Reshaping a minibinder against an HPr kinase/phosphorylase domain protein

Our target is an HPr kinase/phosphorylase C-terminal domain-containing protein from Bacillota.

Here is the target sequence: MLQLHSSLIDFQGQGLMFLGPSGIGKTTQAELWNRYRDALIINGDIVFVQEKEDCFLGWGTPWHGSSPYCENASVPVKALVVLKQAPENSIRELTGFEKVTAVSNSVFYPQWLENGMELCLETLDHLLTRLPVYELRCRPDEEAVKLTEETIFH

And here is the starting binder: QSEVEEVKEQIEENLREIEEAKREMERLEEEARRRGSSPEVDREIRELQRRLLRLLLQLKQNMRWLLAHQ

Modelled complex:
């Protein structure tokens, strides 16, 4: 199971993860989706991703994060969104090197034995192959939510 | 002291290997855009993806160790 520094929302039964460094607005973006699209916030700080045969399940538990948003639920992940702050809203899909680096930067890097690291790399490789990753450069506003929704859930 | 220097050398090697893998991945992705994808090009891209993941995680681990032992 992968552990990512991320928030997770459930929008109409589909999971959206917001990635980025501390303070970039992962929880803020989740709160905007809750406010403007009635999405359920599953967790605001740490997400656990479980590979299944046909999907990747995002979980807010088994651990209690530092975020006030901790739901004991899972949702199939639809996409990952890497956040950047910007004065104008824009979104693009990441591929190749950018995709790999953007997601790997958010992986919690526990002090694993080498075999544990290999298992983490295998799951992360499968995730990057099967799930889309977007970069959202945004203000914290409804326009950013609308743009993201139109791109990912059209 | 000598452990610090060994880790610094590993970091430098990781950075070189990451740059090499980045360039090769960019070349293959350009080839796929120009000529269309093929099973062989897709496999090479996935192999480079796995290599990059290993290198990036190793780099992160070494950087964390260095900061803790400086």

All structures and binding effects here come from computation, not measurement.

We begin with Glu29His + Leu57Tyr, which leaves predicted binding about the same. Binder position 29, on the first helix, loses its hydrogen bond to the backbone of target Gly96. On the second helix, Tyr57 stays against target Tyr109 but trades Leu121 for Met117. A ring seems tolerated there, and the starting design remains the running best.

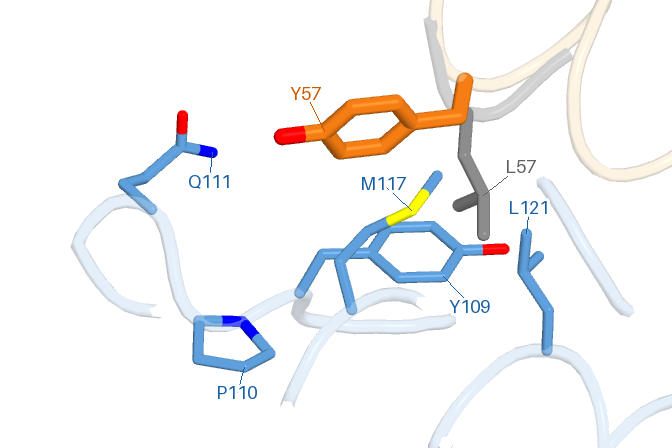
Leu57Tyr, with the old side chain gray, the new one orange, and target residues including Tyr109, Met117 and Leu121 blue. In every panel, a dashed line is a polar contact in that particular model; only those that persist from model to model count as bonds in the text.

Next, Arg50Glu + Leu56Tyr + Leu57Phe is predicted to diminish binding sharply. Binder Arg50 had a salt bridge to target Asp125, which glutamate would probably repel, and tyrosine may crowd the spot where Leu56 met target Thr101. The variant cannot be placed reliably, so these remain inferences.

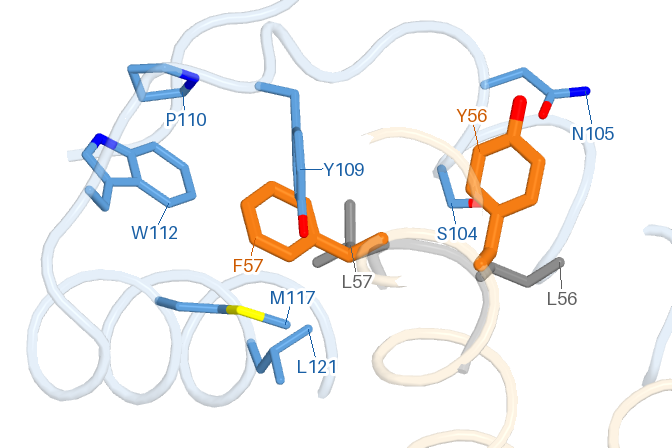
Leu56Tyr + Leu57Phe, overlaid on the earlier pose near target Ser104, Asn105 and Tyr109.

Arg50Lys + Leu57Glu + Lys60Asp comes out far behind in the prediction, with no dependable binding mode. Lys60 had been hydrogen bonding to the target backbone at Ser104 and Val107, and aspartate cannot donate such bonds. Glu57 would also bring charge against target Tyr109 and Leu121, probably a poor match.

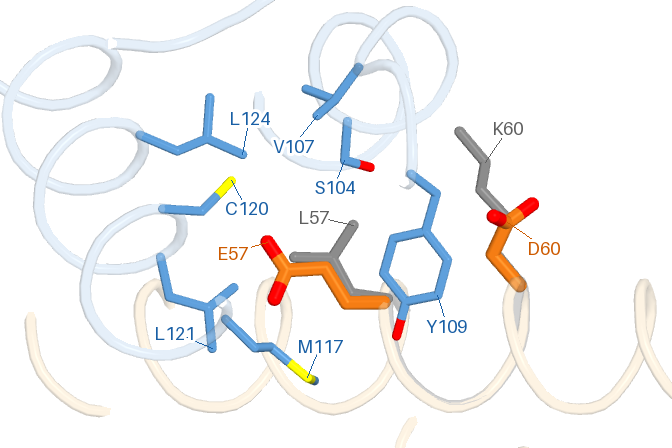
Lys60Asp + Leu57Glu, overlaid on the earlier pose near target Ser104, Val107, Tyr109 and Leu121.

With Glu29Tyr + Gln49Glu + Leu52Phe + Leu57Asn, predicted binding diminishes greatly. The new contacts are uncertain, but Gln49 had hydrogen bonded to target Asp125 and Thr129, so glutamate may set acid against acid. Polar Asn57 may also give up the leucine's hydrophobic packing.

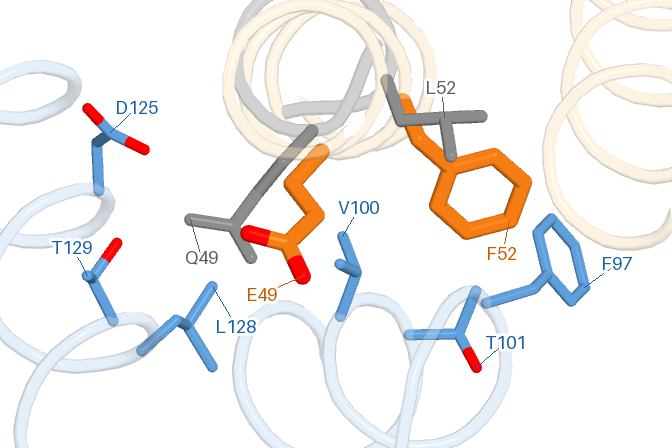
Gln49Glu + Leu52Phe, superimposed on the earlier pose beside target Phe97, Asp125 and Thr129.

Glu29Thr + Leu52Phe + Leu53Tyr + Leu57Ala also lands far behind in the prediction, without a settled placement. Leu53 had nestled among target Val100, Leu124, Asp125 and Leu128. Tyrosine may be too large for that space, while alanine at binder position 57 may leave a gap.

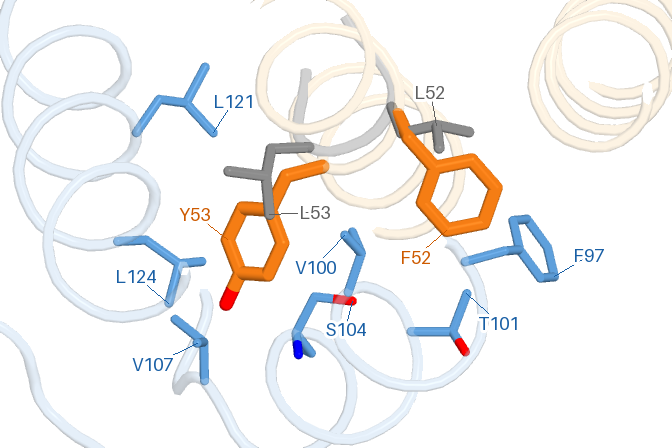
Leu53Tyr + Leu52Phe, laid onto the earlier pose by target Phe97, Val100 and Leu124.

Now take Glu29Thr + Leu53Phe, which is predicted to diminish binding severely. We have no trustworthy new contacts. Still, binder position 29 lost its hydrogen bond in the first trial at little apparent cost, so suspicion falls on the rigid ring replacing Leu53.

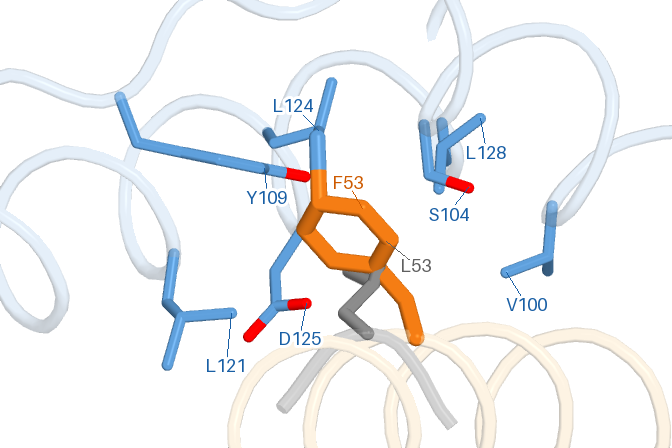
Leu53Phe among target Val100, Leu121, Leu124 and Leu128.

Gln49Glu + Leu52Ile + Arg54Ser + Arg64Met comes out behind in the prediction, though less drastically. Serine cannot reproduce Arg54's salt bridge to target Glu118, and Glu49 may again repel target Asp125. Arg64 had only grazed target Tyr109. With the variant's position unclear, we cannot divide the blame.

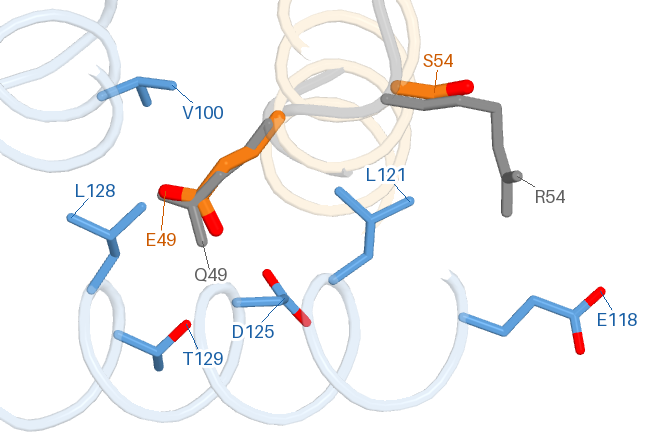
Gln49Glu + Arg54Ser, with target Glu118, Leu121, Asp125 and Thr129.

The next trial, Glu29Met + Leu57Phe + Gln61Arg + Arg64Thr, is predicted to boost binding. Met29 rests against target Thr95 and Gly96 in place of the old hydrogen bond. Phe57 keeps the leucine's target partners, Tyr109 and Leu121, while Arg61 shifts from target Tyr109 to Met117, and Thr64 just brushes target Gln111. Broader nonpolar contact may explain the gain, though no substitution is isolated. All four enter the running best.

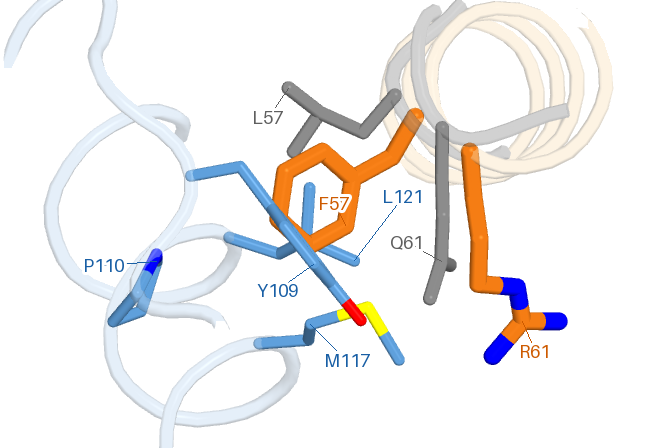
Leu57Phe + Gln61Arg, beside target Tyr109, Met117 and Leu121.

On that background, Leu53Ile + Gln58Leu comes out ahead in the prediction. Ile53 exchanges target Val100 for Leu121 while keeping Leu124, Asp125 and Leu128, and Leu58 lightly touches target Met117, where glutamine had no lasting partner. Elsewhere, binder Arg50 gains a salt bridge to target Glu122, Leu56 reaches target Val100, and Phe57 leaves target Leu121. Isoleucine is leucine's size but branches nearer the backbone, which may seat the helix better. We carry both forward.

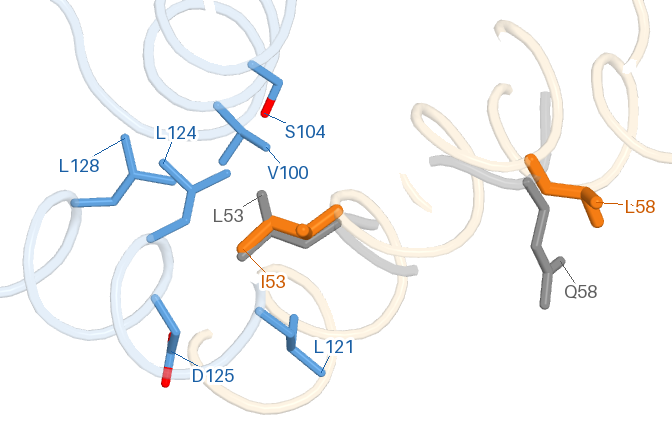
Leu53Ile + Gln58Leu, with target Val100, Leu121, Leu124 and Leu128.

Lys22Trp + Arg50Leu + Ile53His + Arg54Lys is predicted to diminish binding greatly, and no convincing complex emerges. Leucine cannot keep Arg50's salt bridges to target Glu122 and Asp125, and histidine would put a polar ring among the target's leucines. Either could account for the loss.

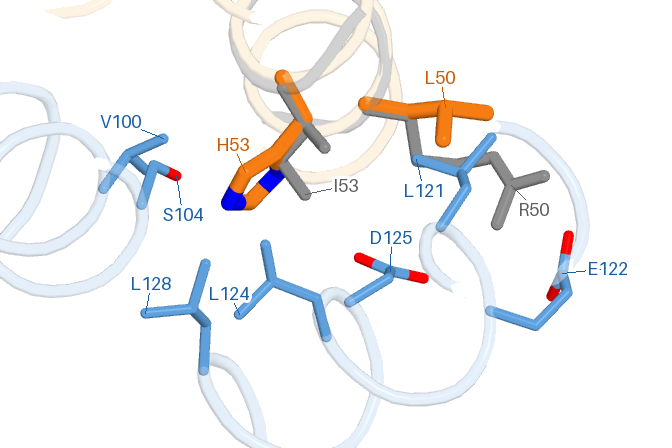
Ile53His + Arg50Leu, overlaid on the earlier pose near target Glu122, Leu124 and Asp125.

Ile53Phe + Leu58Phe falls far behind the running best in the prediction. Its contacts are unresolved, and Phe58 may contribute. But phenylalanine at binder position 53 has now accompanied a large loss in two settings, suggesting limited room beside target Leu124 and Leu128.

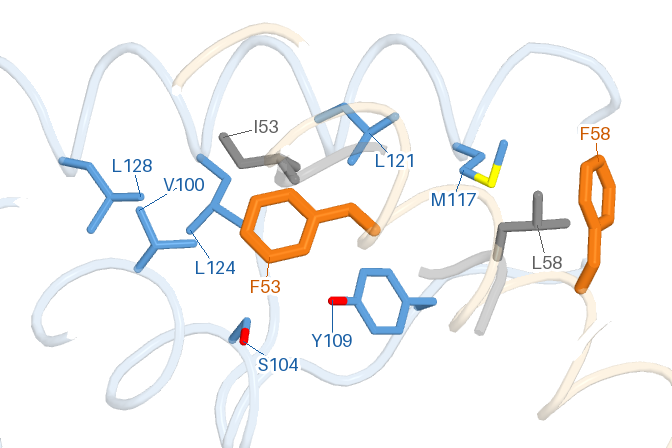
Ile53Phe + Leu58Phe, with target Met117, Leu121, Leu124 and Leu128.

With Ile18Leu + Leu52Ile + Leu56Val, the design comes out ahead in the prediction. Leu18, on the first helix, preserves the contact with target Phe97, and Ile52 touches both that ring and target Val100. The smaller Val56 lies against target Ser104 and Asn105, where leucine met Val100, Thr101 and Ser104. These binder side chains may share the space more comfortably, and all three join the running best.

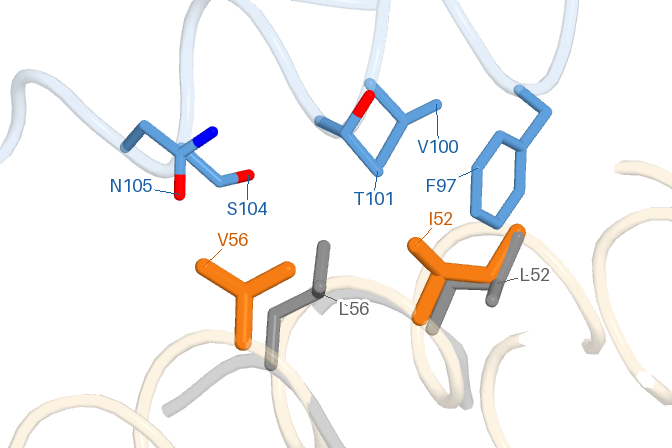
Leu56Val + Leu52Ile, facing target Phe97, Val100, Ser104 and Asn105.

Glu17Gly + Asn62Asp makes little difference to predicted binding. Neither binder position, one on each helix, holds a lasting target contact before or after. The running best stays.

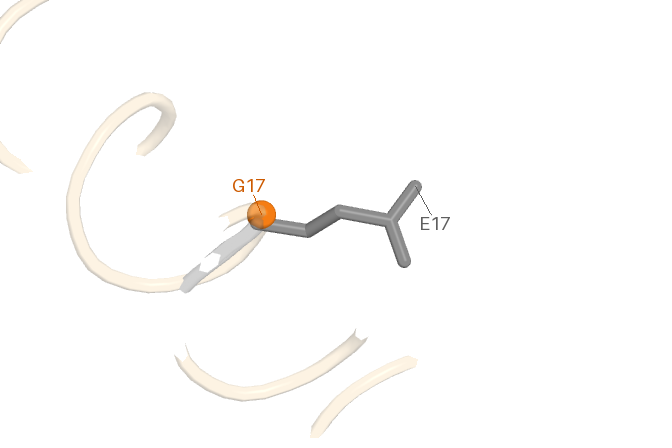
Glu17Gly, with no target residue near enough to draw.

Glu30Asp + Lys60Gln comes out about level in the prediction. Lys60's hydrogen bonds to the target backbone, by now at Asn105 and Val107, give way to a glutamine bond at Ser104, and binder Arg54 loses touch with target Met117. Binder position 30 stays uninvolved. A neutral donor seems adequate at 60, but neither substitution is kept.

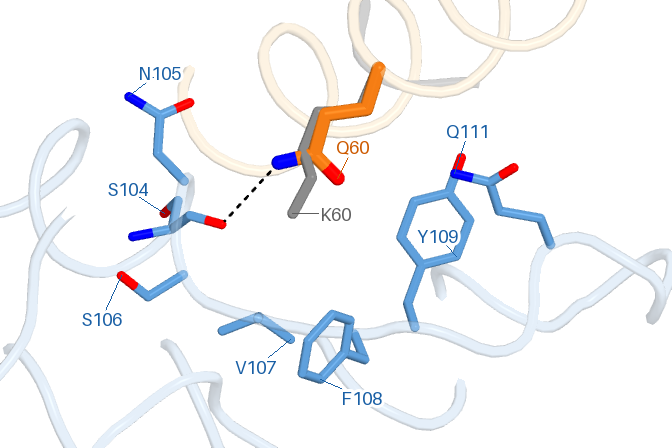
Lys60Gln, alongside target Ser104, Asn105 and Val107.

For Met25Tyr + Gln49Asn + Ile53Asp + Phe57Ile, the prediction is sharply diminished binding. Without a reliable structure, we reason from the old contacts. Aspartate would bury a charge among the target's leucines, next to its Asp125. Ile57 lacks the ring that in the running best lies against target Val107, Tyr109, Met117, Cys120 and Leu124, and the shorter Asn49 may miss glutamine's hydrogen bonds.

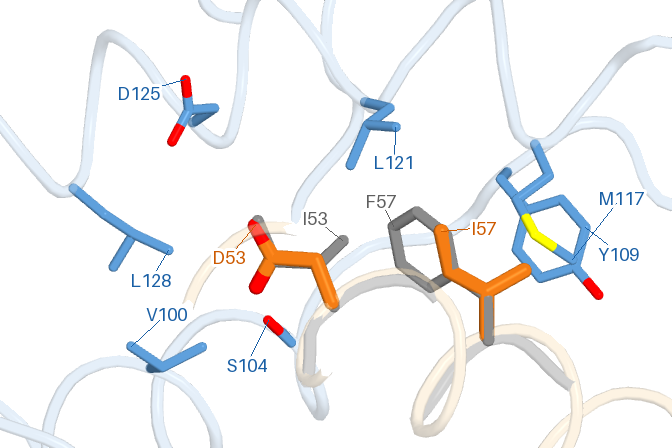
Phe57Ile + Ile53Asp, superimposed on the earlier pose by target Tyr109, Met117, Leu121 and Asp125.

Ala21Leu + Ile52Leu + Ile53Arg + Arg54Gly ends up far behind in the prediction, its placement uncertain. Arginine is probably too long and too charged for Ile53's hydrophobic seat. Glycine removes the side chain that paired with target Glu118 and lay along Met117 and Leu121, and it may loosen the binder's helix too.

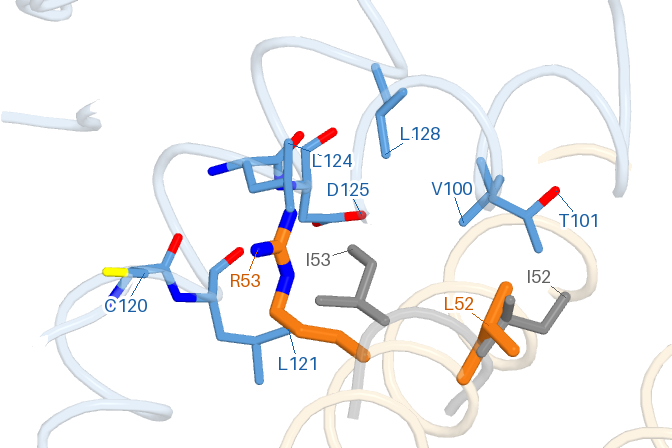
Ile53Arg + Ile52Leu, laid onto the earlier pose near target Val100, Leu121, Leu124 and Leu128.

Predicted binding holds roughly steady with Lys22Arg + Glu40Ser + Thr64Gln + His69Asn. Arg22 leans on target Phe97 as lysine did, and binder positions 40 and 69 stay out of the interface. Gln64 turns a glancing contact with target Gln111 into a hydrogen bond, yet no clear benefit follows. None is retained.

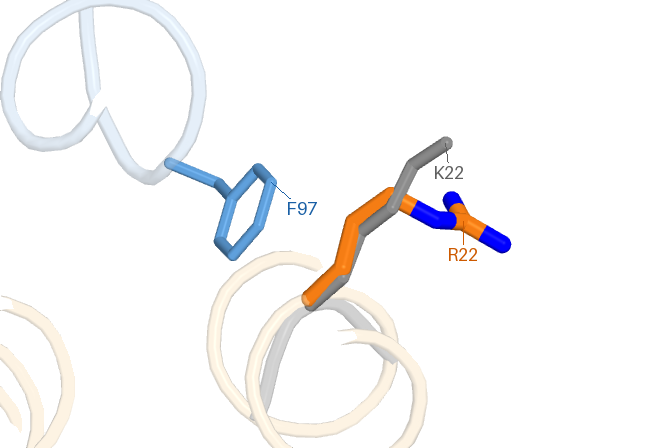
Lys22Arg, next to target Phe97.

Glu24Asp + Glu26Ala roughly ties with the running best in the prediction. Neither of these first-helix positions engages the target steadily in either form, and we leave both substitutions behind.

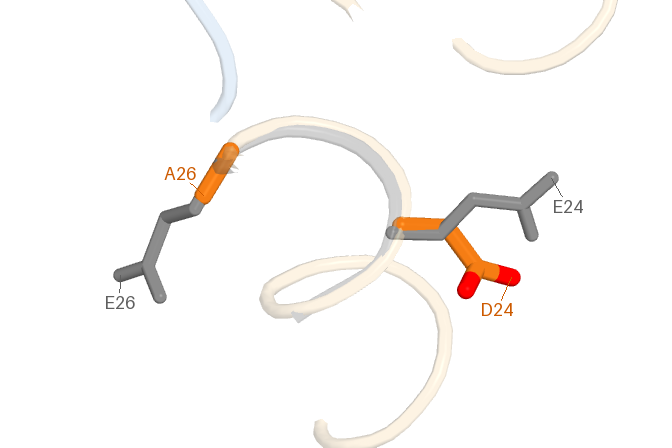
Glu24Asp + Glu26Ala, with no target residue close enough to show.

Asn14Thr + Glu30Asp + Lys60Gln leaves predicted binding essentially unchanged. Gln60 again bonds to the backbone of target Ser104 instead of Asn105 and Val107, and binder Arg54 again parts from target Met117. Binder positions 14 and 30 find no lasting partner, and the running best stands.

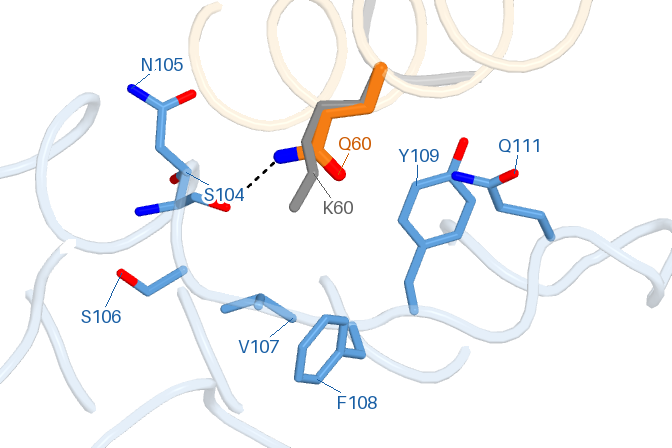
Lys60Gln, with target Ser104, Asn105, Val107 and Tyr109.

The best design overall therefore carries Ile18Leu + Glu29Met + Leu52Ile + Leu53Ile + Leu56Val + Leu57Phe + Gln58Leu + Gln61Arg + Arg64Thr. It comes out far ahead of the start in the prediction, with a confidently modelled interface.

Here is its sequence: QSEVEEVKEQIEENLRELEEAKREMERLMEEARRRGSSPEVDREIRELQRRIIRLVFLLKRNMTWLLAHQ

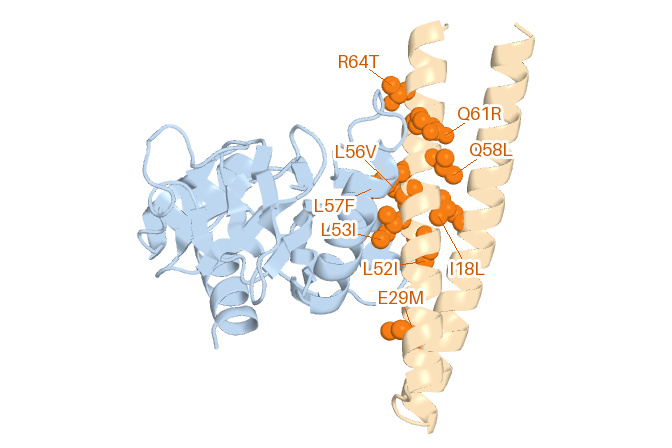
The whole final complex, with the target pale blue, the binder pale orange, and side chains that differ from the start as orange spheres.

So what does this target want? The predictions favor a hydrophobic center on the binder's second helix: Ile53 against target Leu121, Leu124 and Leu128, an aromatic Phe57 beside target Tyr109, and Leu58 on target Met117. Compact, branched side chains suit binder positions 52 and 56, while Leu18, Lys22, Met25 and Met29 from the first helix cover target Gly96 and Phe97.

Around that center, the predictions favor arginines at binder positions 46, 50 and 54, facing target Asp125 and Glu118. They also favor a neutral Gln49 bonding to target Asp125 and Thr129, and a hydrogen bond donor at binder position 60, either lysine or glutamine, for the target backbone.

Because the substitutions came in groups, the warnings are inferences. On the binder, the predictions argue against acids at 49, 50 and 60, against removing the arginines at 50 and 54, and against a tiny or strongly polar side chain at 57. Most consistently, they favor keeping rings and charges out of position 53.